# Design review: a minibinder for a Prasinovirus TFIIS-type protein

The target was the TFIIS-type domain-containing protein from an unclassified Prasinovirus.

Target sequence: MLSRQYTLEKYAELLSLPKEDTICINLEKSTYNTAIRRTNELGDVPSTENRFFVNRYKHTFLKIKHNLIHSPTLKERILSGELKPKSVLELSHQGLWPGGPYSKLLEENIRQNMKKDWVTNMINDPEYKGMFRCNRCKSYKTTFYQMQTRSADEPMTVFVTCHNCNSRWKS

Starting binder sequence: NEEIYGISKESVIFILAEYLLDAFPEKEIDEIEERAKEIYEKLGKKAILDYIVQNPEKSQEEIIRELIKLADN

Modelled complex:
């Protein structure tokens, strides 16, 4: 049997509230109801005898617990009334912890996609000429990067890629 | 040497656990957390985060199944 009492007591601890406070009670109810909704959406039975439902409840609790511990703003947003308990359970990871790890991954995904698109557009310009000529196909459709592969007193190694024939070499 | 993407070890393990729970909903939470730590220890922060960032079109399930494959080989 899952322990809703344990979840309630843990939320009270993390929010620095008595467990009888309606904020704690409603946050636990919202956690339970979220597990019910997710289970129903998958066509499953939201029963305490169903280990998938119990695991979804525990997962939901651990997600909220993690963000209560680590998000610099979540506790205050709940205590101030800015976030009602039900609304907390509707937030993405990025909403629970602005500037947290999921926000940083999303930012990096966007940055990588912009970089890839910019390079693709650049090398497909017929006027583009890279710093190096490919010896295999004689194209200047090349990019390069530098990496320290030897001692600090030696020059960096230049790695070149030809985008016309996919040759790669070191200078 | 520097914090990769500004994400801590604890956050990477949490992300792995979240992905594992989605892929293996029948597993107990303790098993998932232990597995997340194991994957982290085998692959390291950089390999895990680079793979996630470089494969934005893949689902969380696809990502975690590939990370498991890499960790176990």
């Amino acid at each position: 049997m899952l322990s809703r009492q344990y979840t309630l007591e843990k939320y009270a601890e993390l929010l620095s509230l008595p467990k009888e406070d309606t904020i704690c009670i409603n946050l636990e109810k919202s956690t339970y109801n979220t597990a019910i909704r997710r289970t129903n959406e998958l066509g499953d039975v939201p029963s305490t005898e169903n280990r998938f439902f119990v695991n979804r409840y525990k997962h939901t609790f651990l997600k909220i617990k993690h963000n209560l511990i680590h998000s610099p703003t979540l506790k205050e947003r709940i205590l101030s009334g800015e976030l009602k308990p039900k609304s907390v359970l509707e937030l993405s990871h990025q909403g629970l912890w602005p500037g947290g790890p999921y926000s940083k991954l999303l930012e990096e995904n966007i940055r990588q996609n912009m970089k890839k698109d910019w390079v693709t557009n650049m090398i497909n310009d017929p006027e583009y000429k890279g710093m190096f000529r490919c010896n295999r196909c004689k194209s200047y459709k090349t990019t390069f990067y530098q990496m320290q592969t030897r001692s600090a007193d030696e020059p960096m190694t230049v790695f070149v890629t030809c985008h016309n024939c996919n040759s790669r070499w070191k200078s | 040497n520097e914090e990769i993407y500004g994400i801590s070890k604890e956050s990477v393990i949490f992300i792995l656990a979240e992905y594992l729970l989605d892929a293996f909903p029948e597993k107990e939470i303790d098993e998932i957390e232990e597995r997340a730590k194991e994957i982290y220890e085998k692959l390291g922060k950089k390999a895990i985060l680079d793979y996630i960032v470089q494969n934005p079109e893949k689902s969380q399930e696809e990502i975690i199944r590939e990370l498991i494959k890499l960790a176990d080989n």

Every structure here, and every gain, loss or lack of change, was computed rather than measured.

## 1. I15E and E18T

With I15E and E18T, the binder was predicted to bind far less avidly than the starting design. In its first helix, I15 had rested against target Y102, while E18 had packed against and hydrogen-bonded to target H59 and H93. The candidate could not be placed reliably on the target. Burying a charge or shortening a hydrogen-bonding side chain could each have been costly, but their effects were not separable.

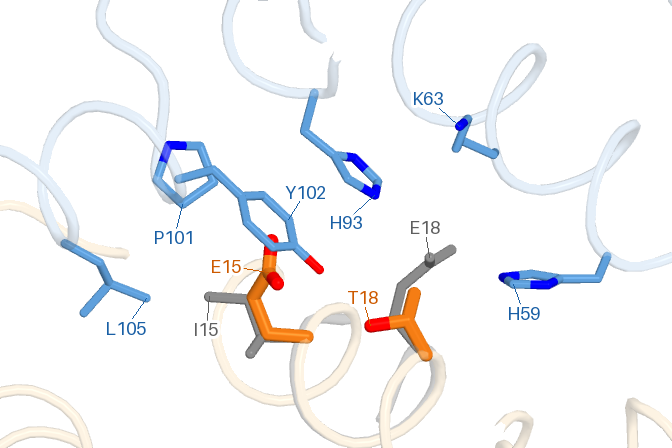
I15E and E18T laid onto the earlier pose, with old side chains gray, new ones orange, and target residues including H59, H93 and Y102 blue. Throughout, dashed lines are the polar contacts of just the one model drawn; some don't hold up in repeat predictions, and the text doesn't count them.

## 2. E28F

Predicted affinity after E28F stood about level with that of the working design, still the starting sequence. This loop position exchanged a salt bridge to target K58 for a glancing contact with target N55, suggesting that the charge pair was dispensable. The substitution was not kept.

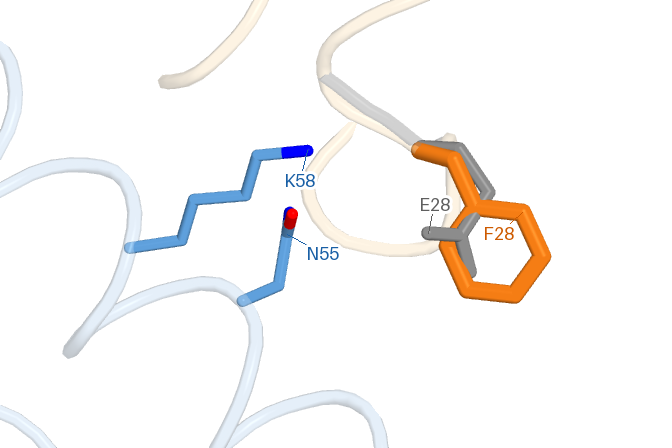
E28F beside target N55 and K58.

## 3. E26V

After E26V, the binder showed a computed gain in affinity, and this candidate became the working design. Both glutamate and valine at this loop position lay against target F52, so the contacts did not explain the gain. Removing the charge or restricting the loop with a branched side chain may have helped.

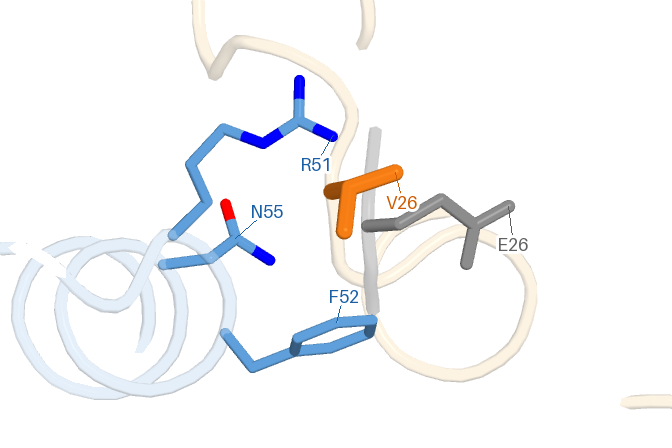
E26V with target R51, F52 and N55.

## 4. E18T

With E18T alone, the binder was expected to bind less avidly than the working design. Threonine only grazed target H59 and Y102, giving up glutamate's hydrogen bonds to target H59 and H93, probably for lack of reach. The loss was milder than in candidate 1, hinting that I15E had done harm there too, although the backgrounds differed.

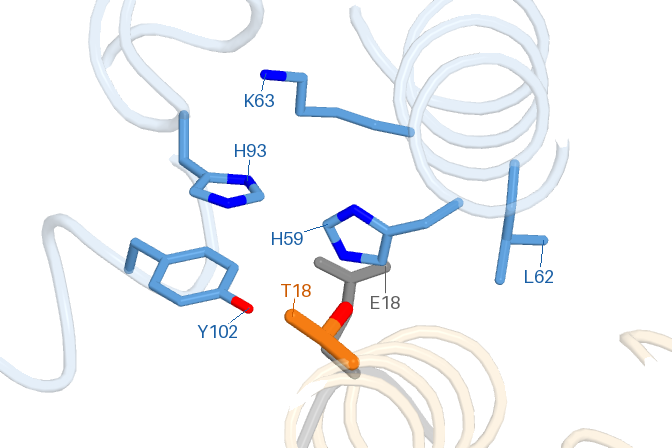
E18T among target H59, H93 and Y102.

## 5. S11P

Modelled affinity after S11P fell below that of the working design. Proline kept serine's contact with target P101 and added target W97. Elsewhere, however, binder E18 and V26 stopped packing against target H93 and F52, respectively, and binder P25 lost its backbone hydrogen bond to target N55. Proline lacks an amide hydrogen and may have distorted the first helix.

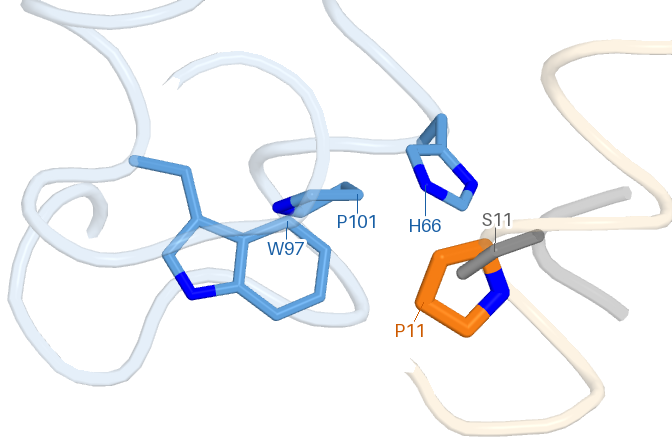
S11P near target H66, W97 and P101.

## 6. E2S and D30E

After E2S and D30E, the binder showed a predicted gain in affinity, and both were carried forward. Neither position, in the N-terminal loop and second helix respectively, had a stable target contact before or after.

The effect was presumably indirect. Binder E18 gained a hydrogen bond to target Y102, binder L21 a backbone hydrogen bond to target N55, and binder D22 a salt bridge to target R38. The contacts lost in candidate 5 disappeared here too, so they were evidently not essential.

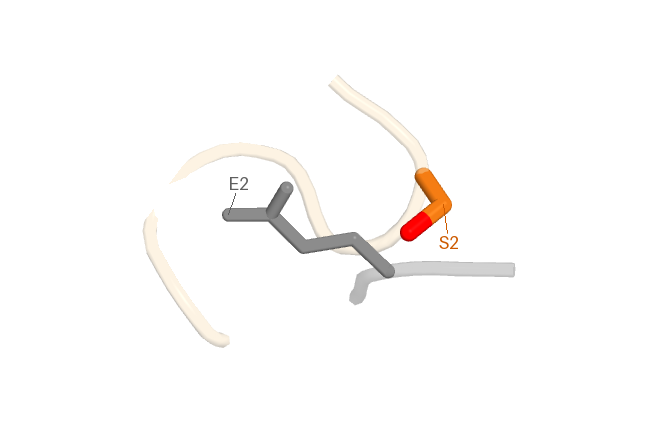
E2S, with no target residue near enough to draw.

## 7. V26E

With the reversion V26E, the binder was predicted to hold the target less tightly, so valine stayed. By now V26 made backbone hydrogen bonds to target N55 and K58. Glutamate kept the former and regained packing against target F52. Other backbone bonds to target N55 shifted from binder L21 and F24 to P25 and K27, and binder E28 again paired with target K58. Valine's advantage therefore seemed to lie in how the loop sat, more than in contact with target F52.

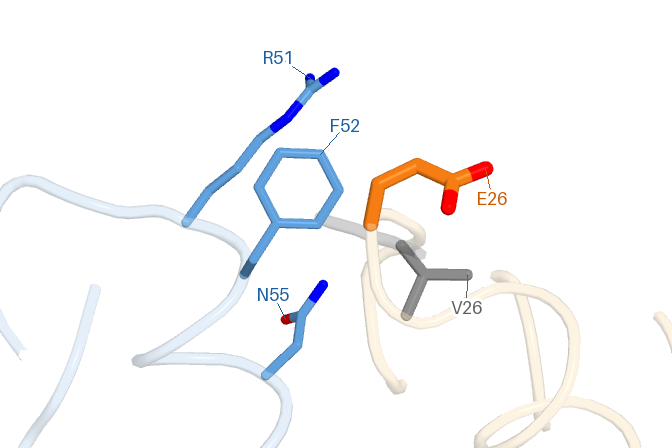
V26E near target R51, F52 and N55, with the old binder laid onto the new pose.

## 8. A23V, V53I and E57D

Computed affinity after A23V, V53I and E57D stood above that of the working design, and all three were adopted. In the third helix, V53 had touched target E108 and Q112, whereas I53 lay against target L105 and E108, plausibly a better hydrophobic match. At the end of the first helix, V23 brushed target F52 where alanine had made no lasting contact. Binder loop position 57 stayed off the interface.

Binder E18 also recovered its packing against target H93, and binder D22 gained a hydrogen bond to target H59. No single substitution could be credited.

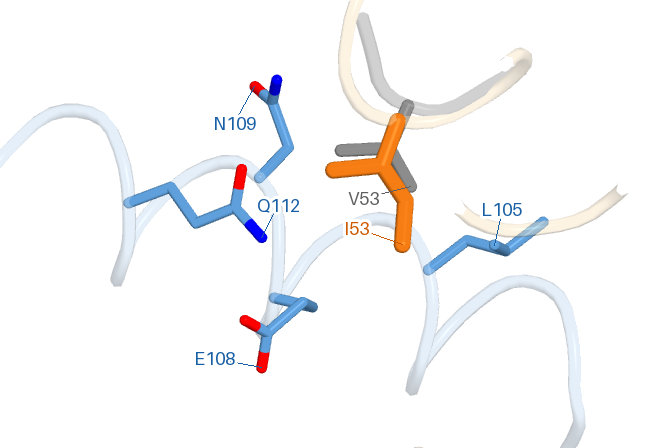
V53I with target L105, E108, N109 and Q112.

## 9. A17S and L21V

After A17S and L21V, the binder showed a modelled loss in affinity relative to the working design. In the first helix, serine gave up alanine's faint contact with target L62. V21 still met target H59 but lacked leucine's packing against target L62 and backbone bond to target N55. Binder F14 also left target L62, so poorer coverage of that hydrophobic side chain was a plausible cause.

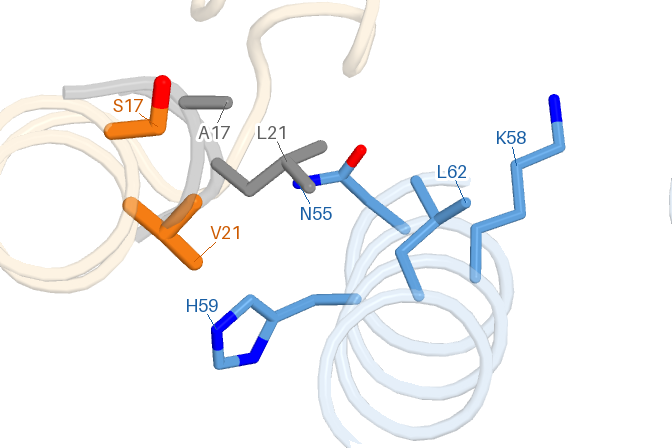
A17S and L21V beside target N55, H59 and L62.

## 10. F24D and E33D

With F24D and E33D, the binder was expected to bind much less avidly than the working design. Loop residue F24 had made a backbone hydrogen bond to target N55, and E33 in the second helix had skimmed target L62 and K65. Neither aspartate held a contact, and binder F14 lost target L62 and K63. The F24 ring may have supported the loop's shape, though E33D could also have contributed.

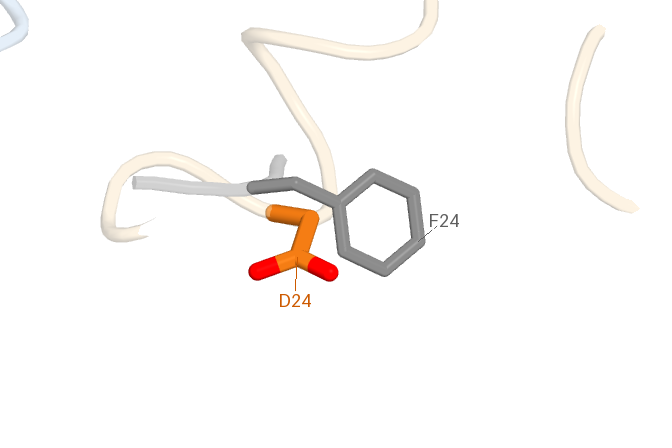
F24D, with no target residue within drawing distance.

## 11. E18D, V23I and V26E

Predicted affinity after E18D, V23I and V26E stood below that of the working design. The shorter D18 retained hydrogen bonds to target H59, H93 and Y102 but no longer packed against the histidines. I23 lost valine's light touch on target F52. E26 packed against that ring and swapped a backbone bond to target K58 for one to target R51. V26E had been unfavorable alone, so the cost of the other substitutions remained uncertain.

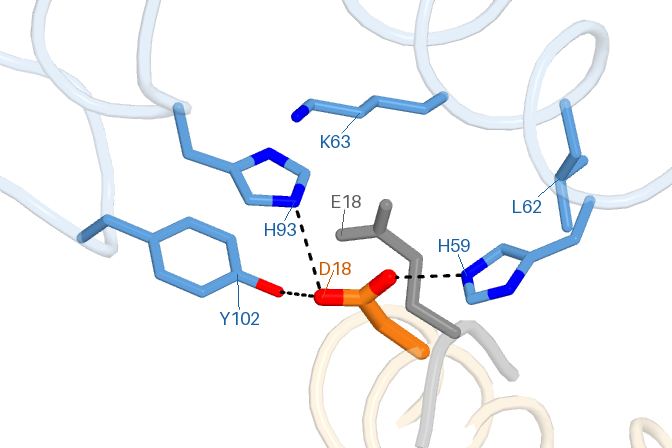
E18D among target H59, H93 and Y102.

## 12. P25V

After P25V, the binder showed a large computed loss in affinity against the working design. Valine kept proline's packing against target R51 and F52 and added target N55. However, binder F24 lost its backbone bond to target N55, binder D22 its hydrogen bond to target H59, and binder E18 its packing against target H93. Proline's ring probably held the loop in a shape that supported these contacts.

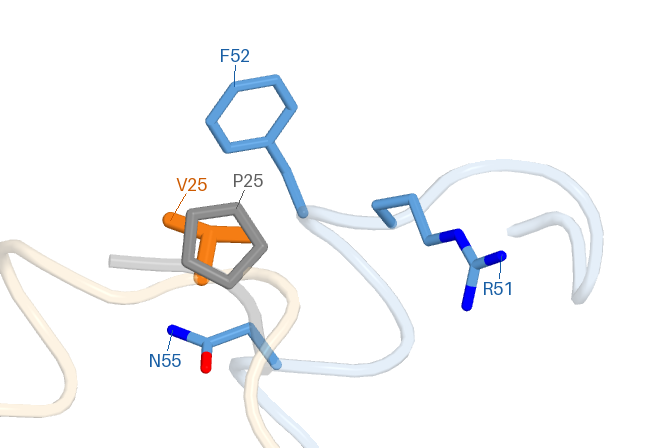
P25V beside target R51, F52 and N55.

## 13. I15F, E18L and Y19A

With I15F, E18L and Y19A, all in the first helix, the binder was predicted to bind far more weakly than the working design. I15 had packed against target Y102 and Y19 had grazed it, but neither replacement kept a stable contact. L18 packed against target H59 and made a backbone bond to it, yet its nonpolar side chain could not reproduce glutamate's hydrogen bonds. Binder F14 also lost target Y102, and binder V26 its backbone bonds, so the damage may have had several sources.

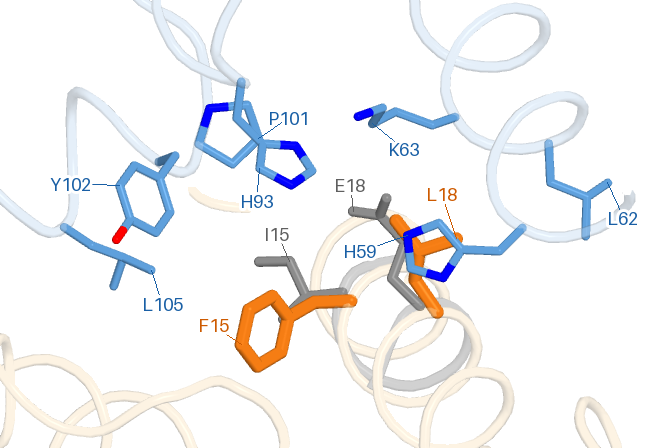
I15F and E18L with target H59, H93, P101 and Y102.

## 14. V23W and F24T

Modelled affinity after V23W and F24T stood far below that of the working design. Despite its bulk, W23 lost valine's marginal contact with target F52. T24 only brushed target N55, and the backbone bonds to that residue from binder positions 24 and 26 disappeared. As in candidate 10, this fitted a structural role for F24 without isolating it.

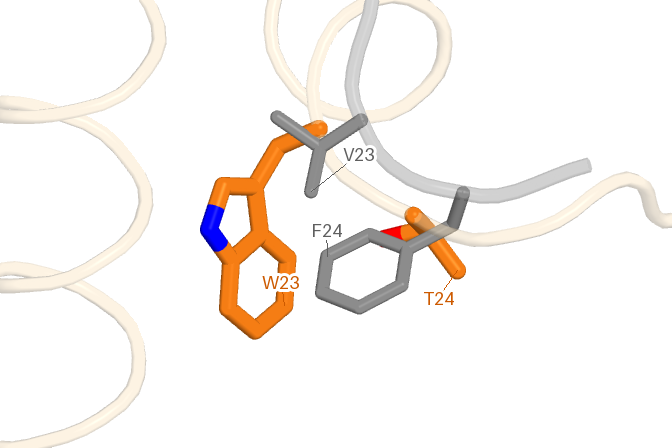
V23W and F24T, with no target residue close enough to appear.

## 15. Y19L, V26E and K27L

After Y19L, V26E and K27L, the binder showed a steep predicted loss in affinity relative to the working design. L19 lacked tyrosine's slight contact with target Y102. In the loop, E26 lay against target F52 and made a backbone bond to target R51 in place of N55 and K58, while the backbone bond at binder position 27 moved from target K58 to N55. The rearrangement resembled candidate 7, and the larger loss suggested an added cost from Y19L, K27L or both.

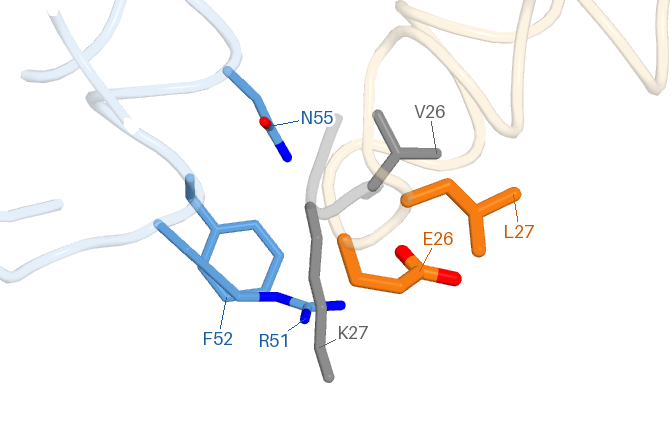
V26E and K27L near target R51, F52 and N55, with the old binder superimposed on the new pose.

## The resulting design and what the target favored

Candidate 8 was the best overall, carrying E2S, A23V, E26V, D30E, V53I and E57D. Its predicted affinity was far above that of the starting design, and its interface was modelled with confidence.

Final binder sequence: NSEIYGISKESVIFILAEYLLDVFPVKEIEEIEERAKEIYEKLGKKAILDYIIQNPDKSQEEIIRELIKLADN

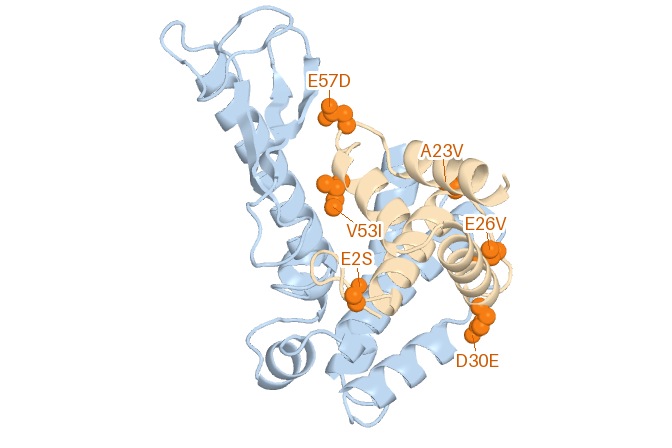
The final complex, with the target pale blue, the binder pale orange and side chains that differ from the start as orange spheres.

The predictions favored a first helix with a polar center and hydrophobic flanks. Glutamate at binder position 18 reached target H59, H93 and Y102, and acidic binder D22 engaged target R38 and H59. Around them, the binder's aromatic F14 and aliphatic I15 and L21 covered a surface including target L62, H66 and Y102. Binder I7, I52 and I53 added nonpolar packing around target L105.

In the loop after that helix, the models preferred F24, P25 and V26, apparently to position backbone hydrogen bonds to target N55 and K58. The binder substitutions they disfavored individually were S11P, E18T, V26E and especially P25V. Replacements of binder I15, Y19, L21 or F24 were also disfavored, though only seen in combinations. Overall, the predictions favored preserving the reach of E18 and the shape of the loop over adding isolated contacts.